A nanobody against a VapC-family toxin, one substitution at a time

The target was a bacterial toxin of the VapC family, the toxin half of a type II toxin-antitoxin pair; proteins of this family typically cut RNA. The chain studied, which may be only one domain of the full protein, was:
Target sequence: MITAVADSHVLNWYLSGDKPLSDSARQHLETTLTNRDQIAVSTISIVELIYLTEKGRIGSKILTSLTTDLSEANGLFKEIPLDIQVARAFTRIVHADIPEMFDRVIAATALMLNVPLITADHKIRAANIPTIW

The binder was a nanobody, a single antibody domain that meets its target mainly through three loops, CDR1, CDR2 and CDR3. Its residues are numbered straight along the chain, not by an antibody scheme. The starting design was:
Starting binder sequence: QVQLVESGGGLVQAGGSLRLSCAASGATDNLGYMTWFRQAPGKEREFVAAVFLKTGIITYLPSVKGRFTISRDNAKNTVYLQMSSLKPEDTAVYYCGGLVRDPNDPGNFDYYWGQGTQVTVSS

Structure prediction before any mutation:
Amino acid sequence: MITAVADSHVLNWYLSGDKPLSDSARQHLETTLTNRDQIAVSTISIVELIYLTEKGRIGSKILTSLTTDLSEANGLFKEIPLDIQVARAFTRIVHADIPEMFDRVIAATALMLNVPLITADHKIRAANIPTIW
Amino acid sequence: QVQLVESGGGLVQAGGSLRLSCAASGATDNLGYMTWFRQAPGKEREFVAAVFLKTGIITYLPSVKGRFTISRDNAKNTVYLQMSSLKPEDTAVYYCGGLVRDPNDPGNFDYYWGQGTQVTVSS
Repeated sequence: MITAVADSHVLNWYLSGDKPLSDSARQHLETTLTNRDQIAVSTISIVELIYLTEKGRIGSKILTSLTTDLSEANGLFKEIPLDIQVARAFTRIVHADIPEMFDRVIAATALMLNVPLITADHKIRAANIPTIW
Repeated sequence: QVQLVESGGGLVQAGGSLRLSCAASGATDNLGYMTWFRQAPGKEREFVAAVFLKTGIITYLPSVKGRFTISRDNAKNTVYLQMSSLKPEDTAVYYCGGLVRDPNDPGNFDYYWGQGTQVTVSS
């Protein structure tokens, strides 16, 4: 089952083992993995990681680790396409609450799936969206 | 079609406790989650806690984790927020919220909010 959506920063931090990931976020991700459940990843986050890799902002191993996990039957992450259902959910989020388009797509995905969003972003945590951090 | 009613707010001294309740009524079959948010004067609204009604997943604002506990009574469609070790910084109007999803179109959902209940923590 899907237990949460991770934003692009959370994906980067988890896959790299980086320190900014909060204890609550790490625990949720690890519990999900142990239970053989999944974390949703929006297609837009994958595109963002590709872009950051091309710009040299993150190491290529992060994207490789993600795409390897996505191809495994028992992988932790599951891609959720940016489709018309997500786009419809996107319209239900007030722009002033989440002004960044990529963040709003990711938040819409979490609301559509009825799961919390793992995010450190204070703007998103002020919106009407249950979050983990 | 869903009505959310908060209760349990009041004035309490720092270090004290309060228990907030949120009763959901009406067309509650498709409630996905129930939340607590708060808004202090001059501040943006702030997520406090949520419970996802199907999975039982619970999340908290980091600054209240360990002090606040969200719980539910399924028989009464009621969600509680037990607040302990209260600080003046917890002073706010606390709102109960919920999201109702269309079972045939999960991208089509509506938010519902209660009227709010005031919590005041004095020094």

The site on the target combined two kinds of surface. One was largely nonpolar, built from L111, M112, V115, P116, P130, I132 and W133, with the polar N114 and N128 among them. The other was a helical stretch carrying Q85, R88, A89 and R92. In the starting model, the binder's CDR1 and CDR2 mostly covered the nonpolar part, while CDR3 reached the helix, where its D105 and D110 formed salt bridges with target R88 and R92. Every structure and every verdict on binding here came from computation; nothing was measured at the bench.

The first mutant was D105L, and relative to the current lead, the starting design, its predicted binding was about unchanged. The lead stayed as it was. Binder D105, in CDR3, had paired its negative charge with target R88. Leucine gave up that salt bridge but still lay against R88, and the backbone of neighboring P106 gained a hydrogen bond to the same arginine. These contacts may have offset the lost charge pairing, even though binder L99 also lost its contact with target L111.

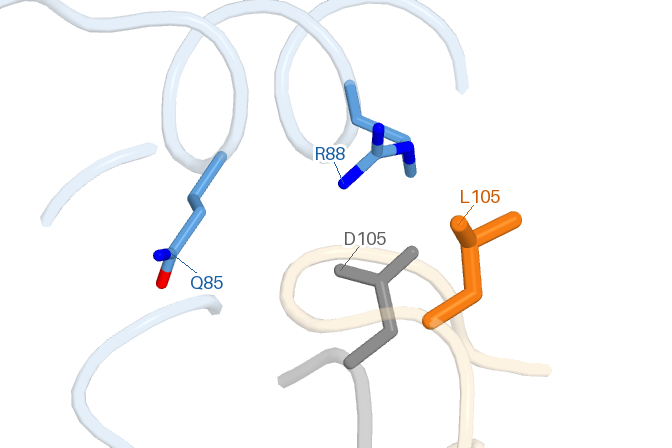
Close-up of D105L near target Q85 and R88, with the old side chain in gray, the new one in orange and the target's residues in blue. These views use one predicted model apiece and draw its polar contacts as dashes; the text goes by what most predictions agree on, which may be fewer bonds.

With P106T + G107Y in place, the binder was predicted to underperform the current lead, so the pair was dropped. In CDR3, P106 had rested on target M112, and G107 had shared a backbone-to-backbone hydrogen bond with target A89. T106 kept only slight contact with Q85 and M112. Y107 lay against R88 and A89, but the backbone bond was gone, as were the contacts of binder L99 with target L111 and of D105's packing with R88. The large tyrosine ring may have crowded this spot, though the pair does not show which substitution did the harm.

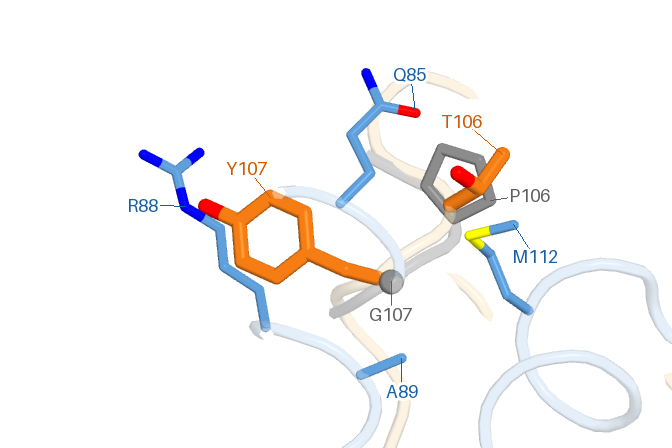
Close-up of P106T + G107Y, with target Q85, R88, A89 and M112.

Once the binder acquired G32F, its complex with the target was predicted to be far less stable, and the lead was kept. G32 sits in CDR1, where its backbone made a hydrogen bond to target N114. The phenylalanine could not be placed reliably in the model. A likely reason is size: glycine has no side chain, and a bulky ring may not have fitted there.

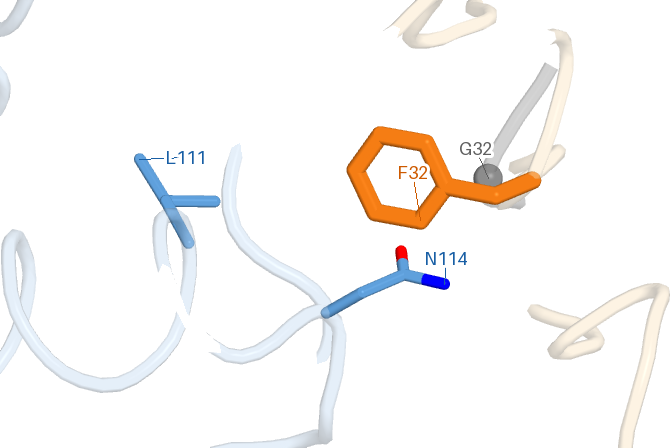
Close-up of G32F laid onto the earlier design's pose, near target L111 and N114.

Edited by I57N + P106N, the binder was predicted to hold the target far less strongly, and the lead did not change. I57, in CDR2, had touched target T3 and P116, and N57 held neither contact consistently. N106, by contrast, still lay against target M112 as the proline had. The contacts do not settle which substitution was responsible, or why the drop was so large.

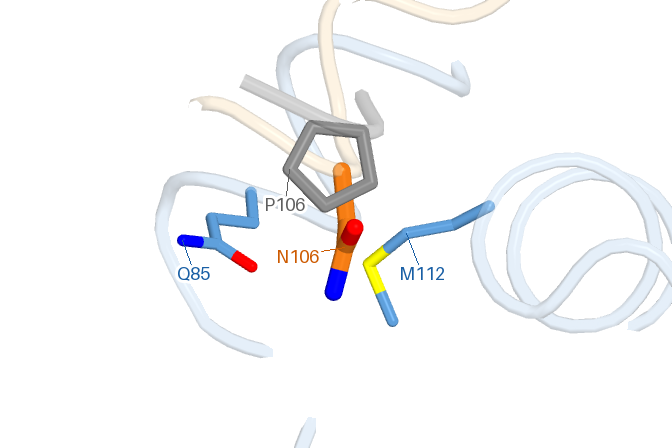
Close-up of P106N, with target Q85 and M112.

Y33F: predicted binding improved over the current lead, and this mutant became the new lead. The tyrosine, in CDR1, had lain against target L111 and P130 while its side chain made a hydrogen bond to the backbone of N128. Phenylalanine lost that bond but kept both nonpolar contacts, and binder Y111 now also touched target L111. A plausible reading is that a ring without a polar hydroxyl suited this greasy spot better.

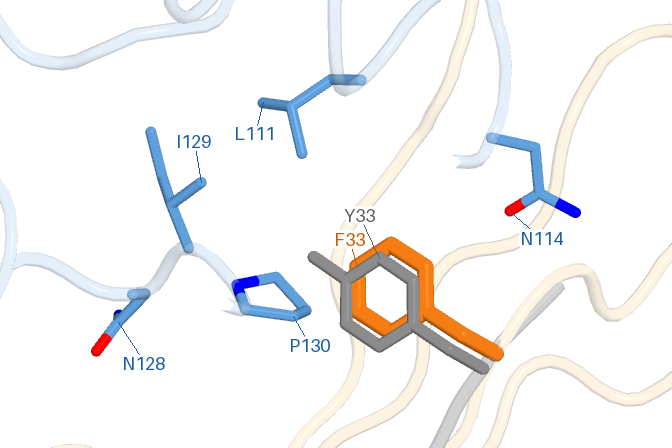
Close-up of Y33F, with target L111, N114, N128, I129 and P130.

The next mutant, G32N + T55Y, was built on the Y33F lead; relative to it, predicted binding deteriorated sharply, and the pair was not carried forward. N32 kept only a trace of contact with target N114, where the glycine's backbone had made a hydrogen bond. Y55, in CDR2, still touched M1 and added V115. Elsewhere, T59 lost its side-chain hydrogen bond to the backbone of T131, and binder Y111 lost target L111. A side chain at position 32 may again have been poorly tolerated, but the pairing leaves that unproven.

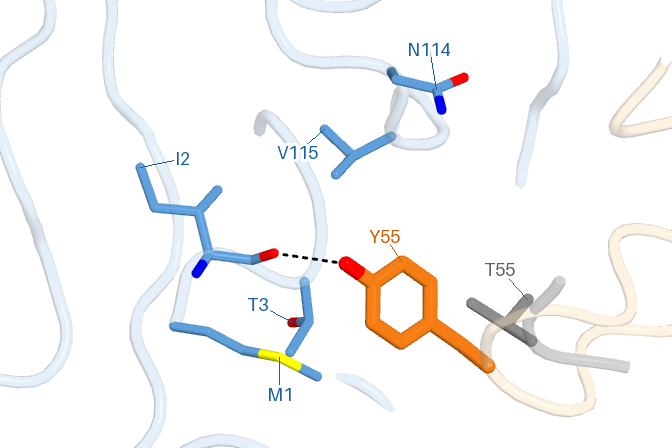
Close-up of T55Y, with the old binder laid onto the new pose, near target M1, I2, T3, N114 and V115.

With F52P + L99F in place, the binder was predicted to fall far short of the current lead, which remained in use. F52, in CDR2, had spread over target N114, V115, P116 and P130, while L99, in CDR3, had met L111. Neither replacement could be positioned with confidence. Proline lacks the broad aromatic face of phenylalanine, which may have mattered on this surface, but the effect of L99F cannot be separated out.

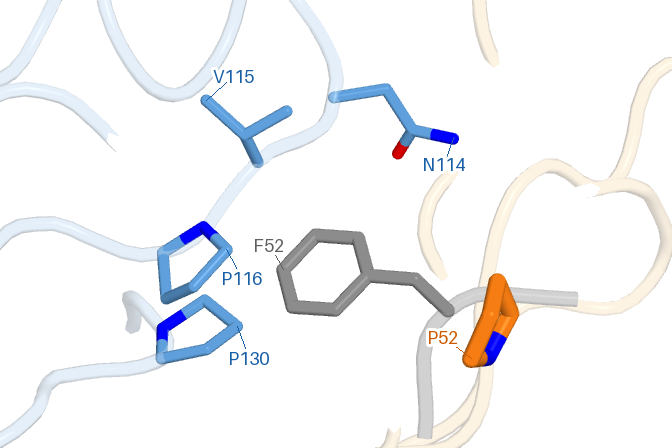
Close-up of F52P, with target N114, V115, P116 and P130.

With F33W, the complex was predicted to be far less stable than with the current lead, so F33 stayed. The tryptophan still touched target L111 and P130, and framework residue F47 even gained a backbone-to-backbone hydrogen bond with R125. Binder Y111 lost its side-chain hydrogen bond to the backbone of N128. These changes do not account for so large a drop; the extra bulk of tryptophan is a possible cause.

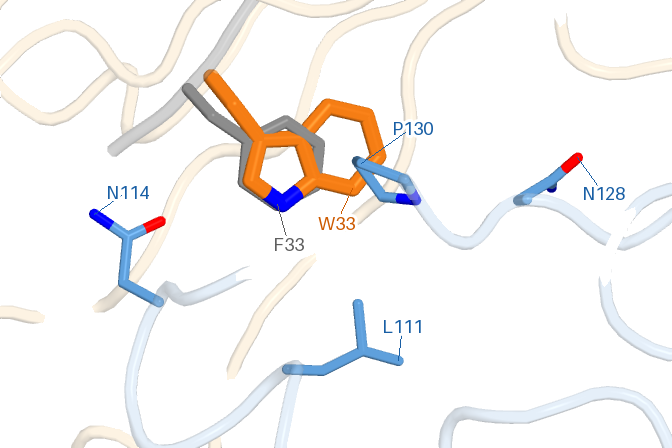
Close-up of F33W, with target L111, N114, N128 and P130.

Edited by L99A, the binder was predicted to bind the target about as strongly as before, and the current lead stayed in place. The small alanine no longer held the leucine's contact with target L111. In exchange, binder T35 touched P130, the side chain of R101 made a hydrogen bond to the backbone of L111, and P106 reached Q85. These gains may have made up for the loss.

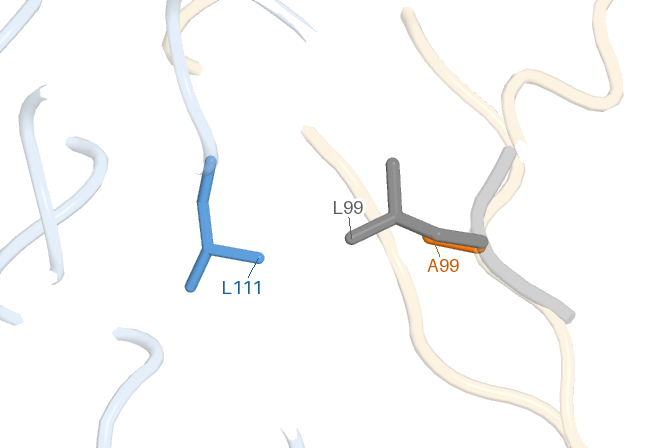
Close-up of L99A, with target L111.

L99S + D105E: predicted binding held roughly steady against the current lead, which was retained. S99 only grazed target N114, while E105 kept the salt bridge with R88, as expected of a side chain with the same negative charge. R101 again bonded to the backbone of L111, P106 met Q85, and the backbone of G107 gained a hydrogen bond to Q85.

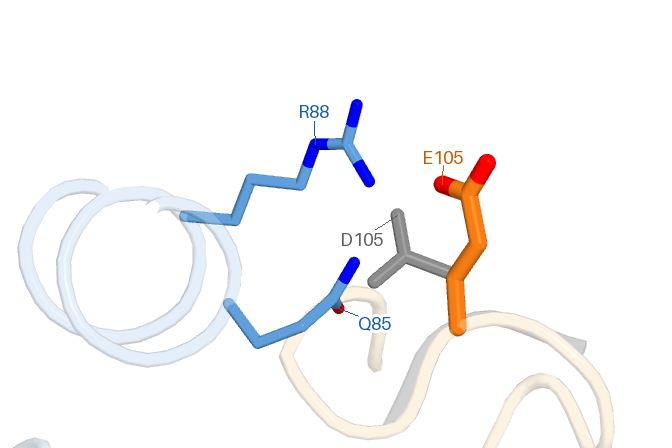
Close-up of D105E, with target Q85 and R88.

The D105S mutant came next, and relative to the current lead its predicted binding was much the same, so nothing was carried forward. Serine has no charge to pair with target R88, but it made a hydrogen bond to Q85 instead, and G107's backbone gained one to the same residue. This polar exchange may have balanced the lost salt bridge.

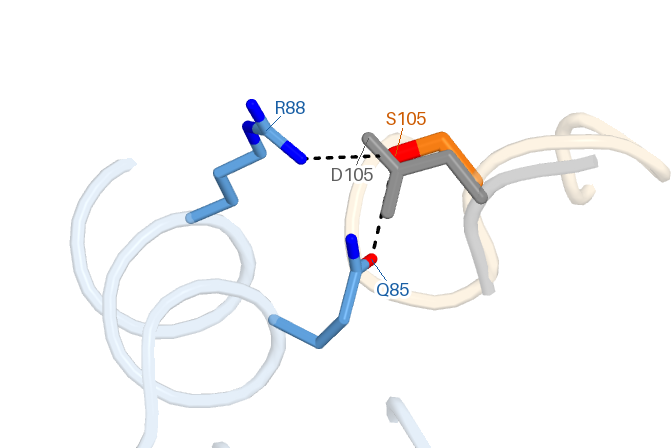
Close-up of D105S, with target Q85 and R88.

With R101Y + G107A in place, the binder was predicted to outperform the current lead, and it became the new lead, keeping Y33F. R101, in CDR3, had bonded through its side chain to the backbone of target M112 and lain against N114. Y101 bonded to the backbone of L111 instead and touched L111, M112 and N114. A107 gave up the glycine's backbone bond with A89 but met Q85, R88, A89 and M112. The tyrosine's aromatic ring probably suited the nonpolar L111 and M112, though the two substitutions were never separated.

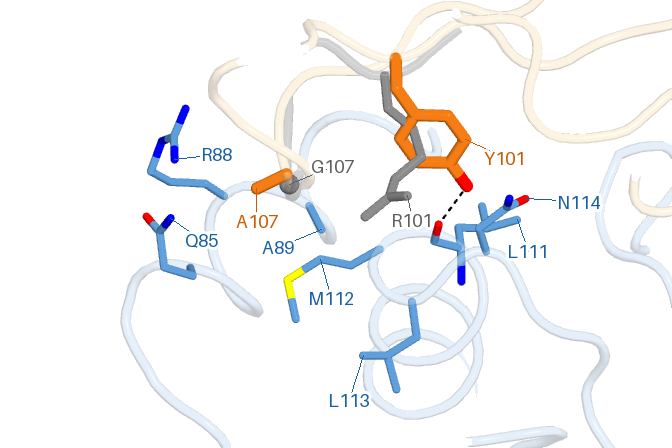
Close-up of R101Y + G107A, with target Q85, R88, A89, L111, M112, L113 and N114.

With F52V + P106V, the complex was predicted to be far less stable than with the current lead, and the pair was set aside. F52 had covered target N114, V115, P116 and P130, whereas P106 had by then only slight contact with M112. Neither valine could be placed reliably. Valine is nonpolar but much smaller than phenylalanine, so lost coverage at position 52 is a reasonable suspicion, not a proof.

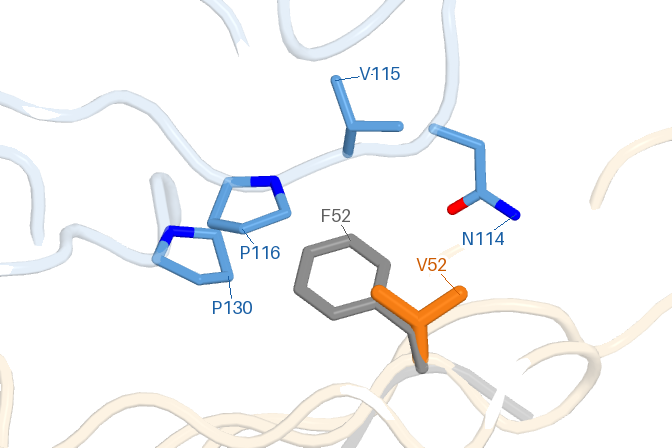
Close-up of F52V laid onto the earlier design's pose, near target N114, V115, P116 and P130.

Edited by Y111Q, the binder was predicted to bind the target just about as strongly, and the current lead was kept. Y111, in CDR3, had lain against target N128. Glutamine did the same and added a hydrogen bond to it, while binder T35 gained contact with P130. A polar side chain can evidently serve beside the polar N128 in the model.

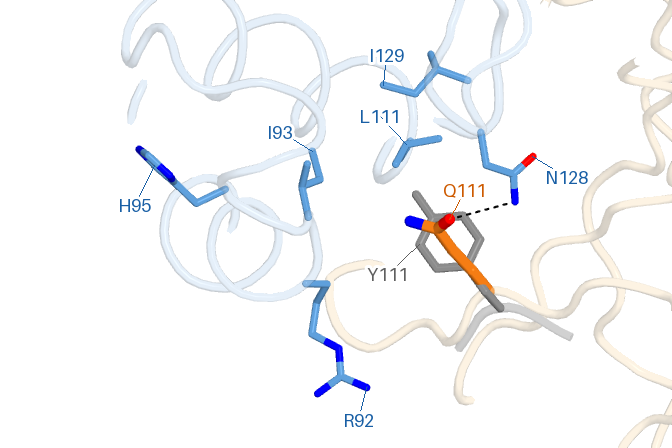
Close-up of Y111Q, with target R92, I93, H95, L111, N128 and I129.

I57S + Y111Q: predicted binding again stayed level with the current lead, which was left unchanged. S57 lost the isoleucine's contacts with target T3 and P116, and K65 lost its hydrogen bond to S24. Q111 bonded through its side chain to the backbone of N128, and T35 gained a hydrogen bond to N128. These new polar contacts may have compensated.

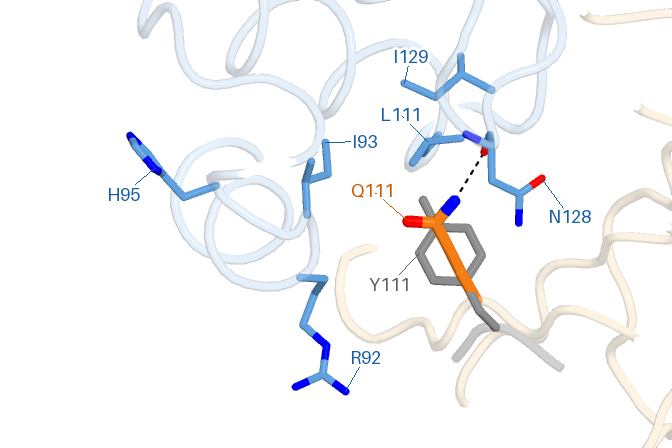
Close-up of Y111Q in the I57S + Y111Q mutant, with target R92, I93, H95, L111, N128 and I129.

The overall best design was therefore the one carrying Y33F + R101Y + G107A, predicted to bind far better than the starting design:
Final binder sequence: QVQLVESGGGLVQAGGSLRLSCAASGATDNLGFMTWFRQAPGKEREFVAAVFLKTGIITYLPSVKGRFTISRDNAKNTVYLQMSSLKPEDTAVYYCGGLVYDPNDPANFDYYWGQGTQVTVSS

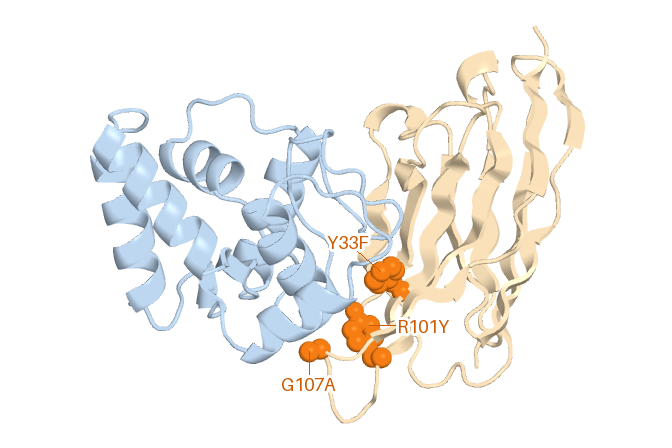
The whole final complex, with the target in pale blue, the binder in pale orange and the side chains that differ from the start shown as orange spheres.

Taken together, the predictions favored a binder that covers the target's nonpolar surface with aromatic rings of the right size. At position 33, phenylalanine was preferred over both tyrosine and the larger tryptophan against L111 and P130. At position 52, phenylalanine is best kept: proline and valine both accompanied large losses, though each came with a second substitution. Position 32 is best left as glycine, since phenylalanine alone was strongly disfavored and asparagine fared badly in a pair. In CDR3, tyrosine at 101 with alanine at 107 was favored as a pair, while tyrosine at 107 belonged to a losing one. Proline at 106 is the cautious choice, because every replacement sat in a losing pair, but its own role was never isolated. Other positions were more forgiving. Position 105 accepted leucine or serine, and glutamate alongside L99S, so its salt bridge with R88 seems optional. Position 99 accepted alanine, and position 111 accepted glutamine. Position 57 tolerated serine alongside Y111Q, whereas asparagine there appeared in a losing pair, so that position remains unsettled. What the predictions warn against most clearly is bulk at position 32 and an oversized ring at position 33.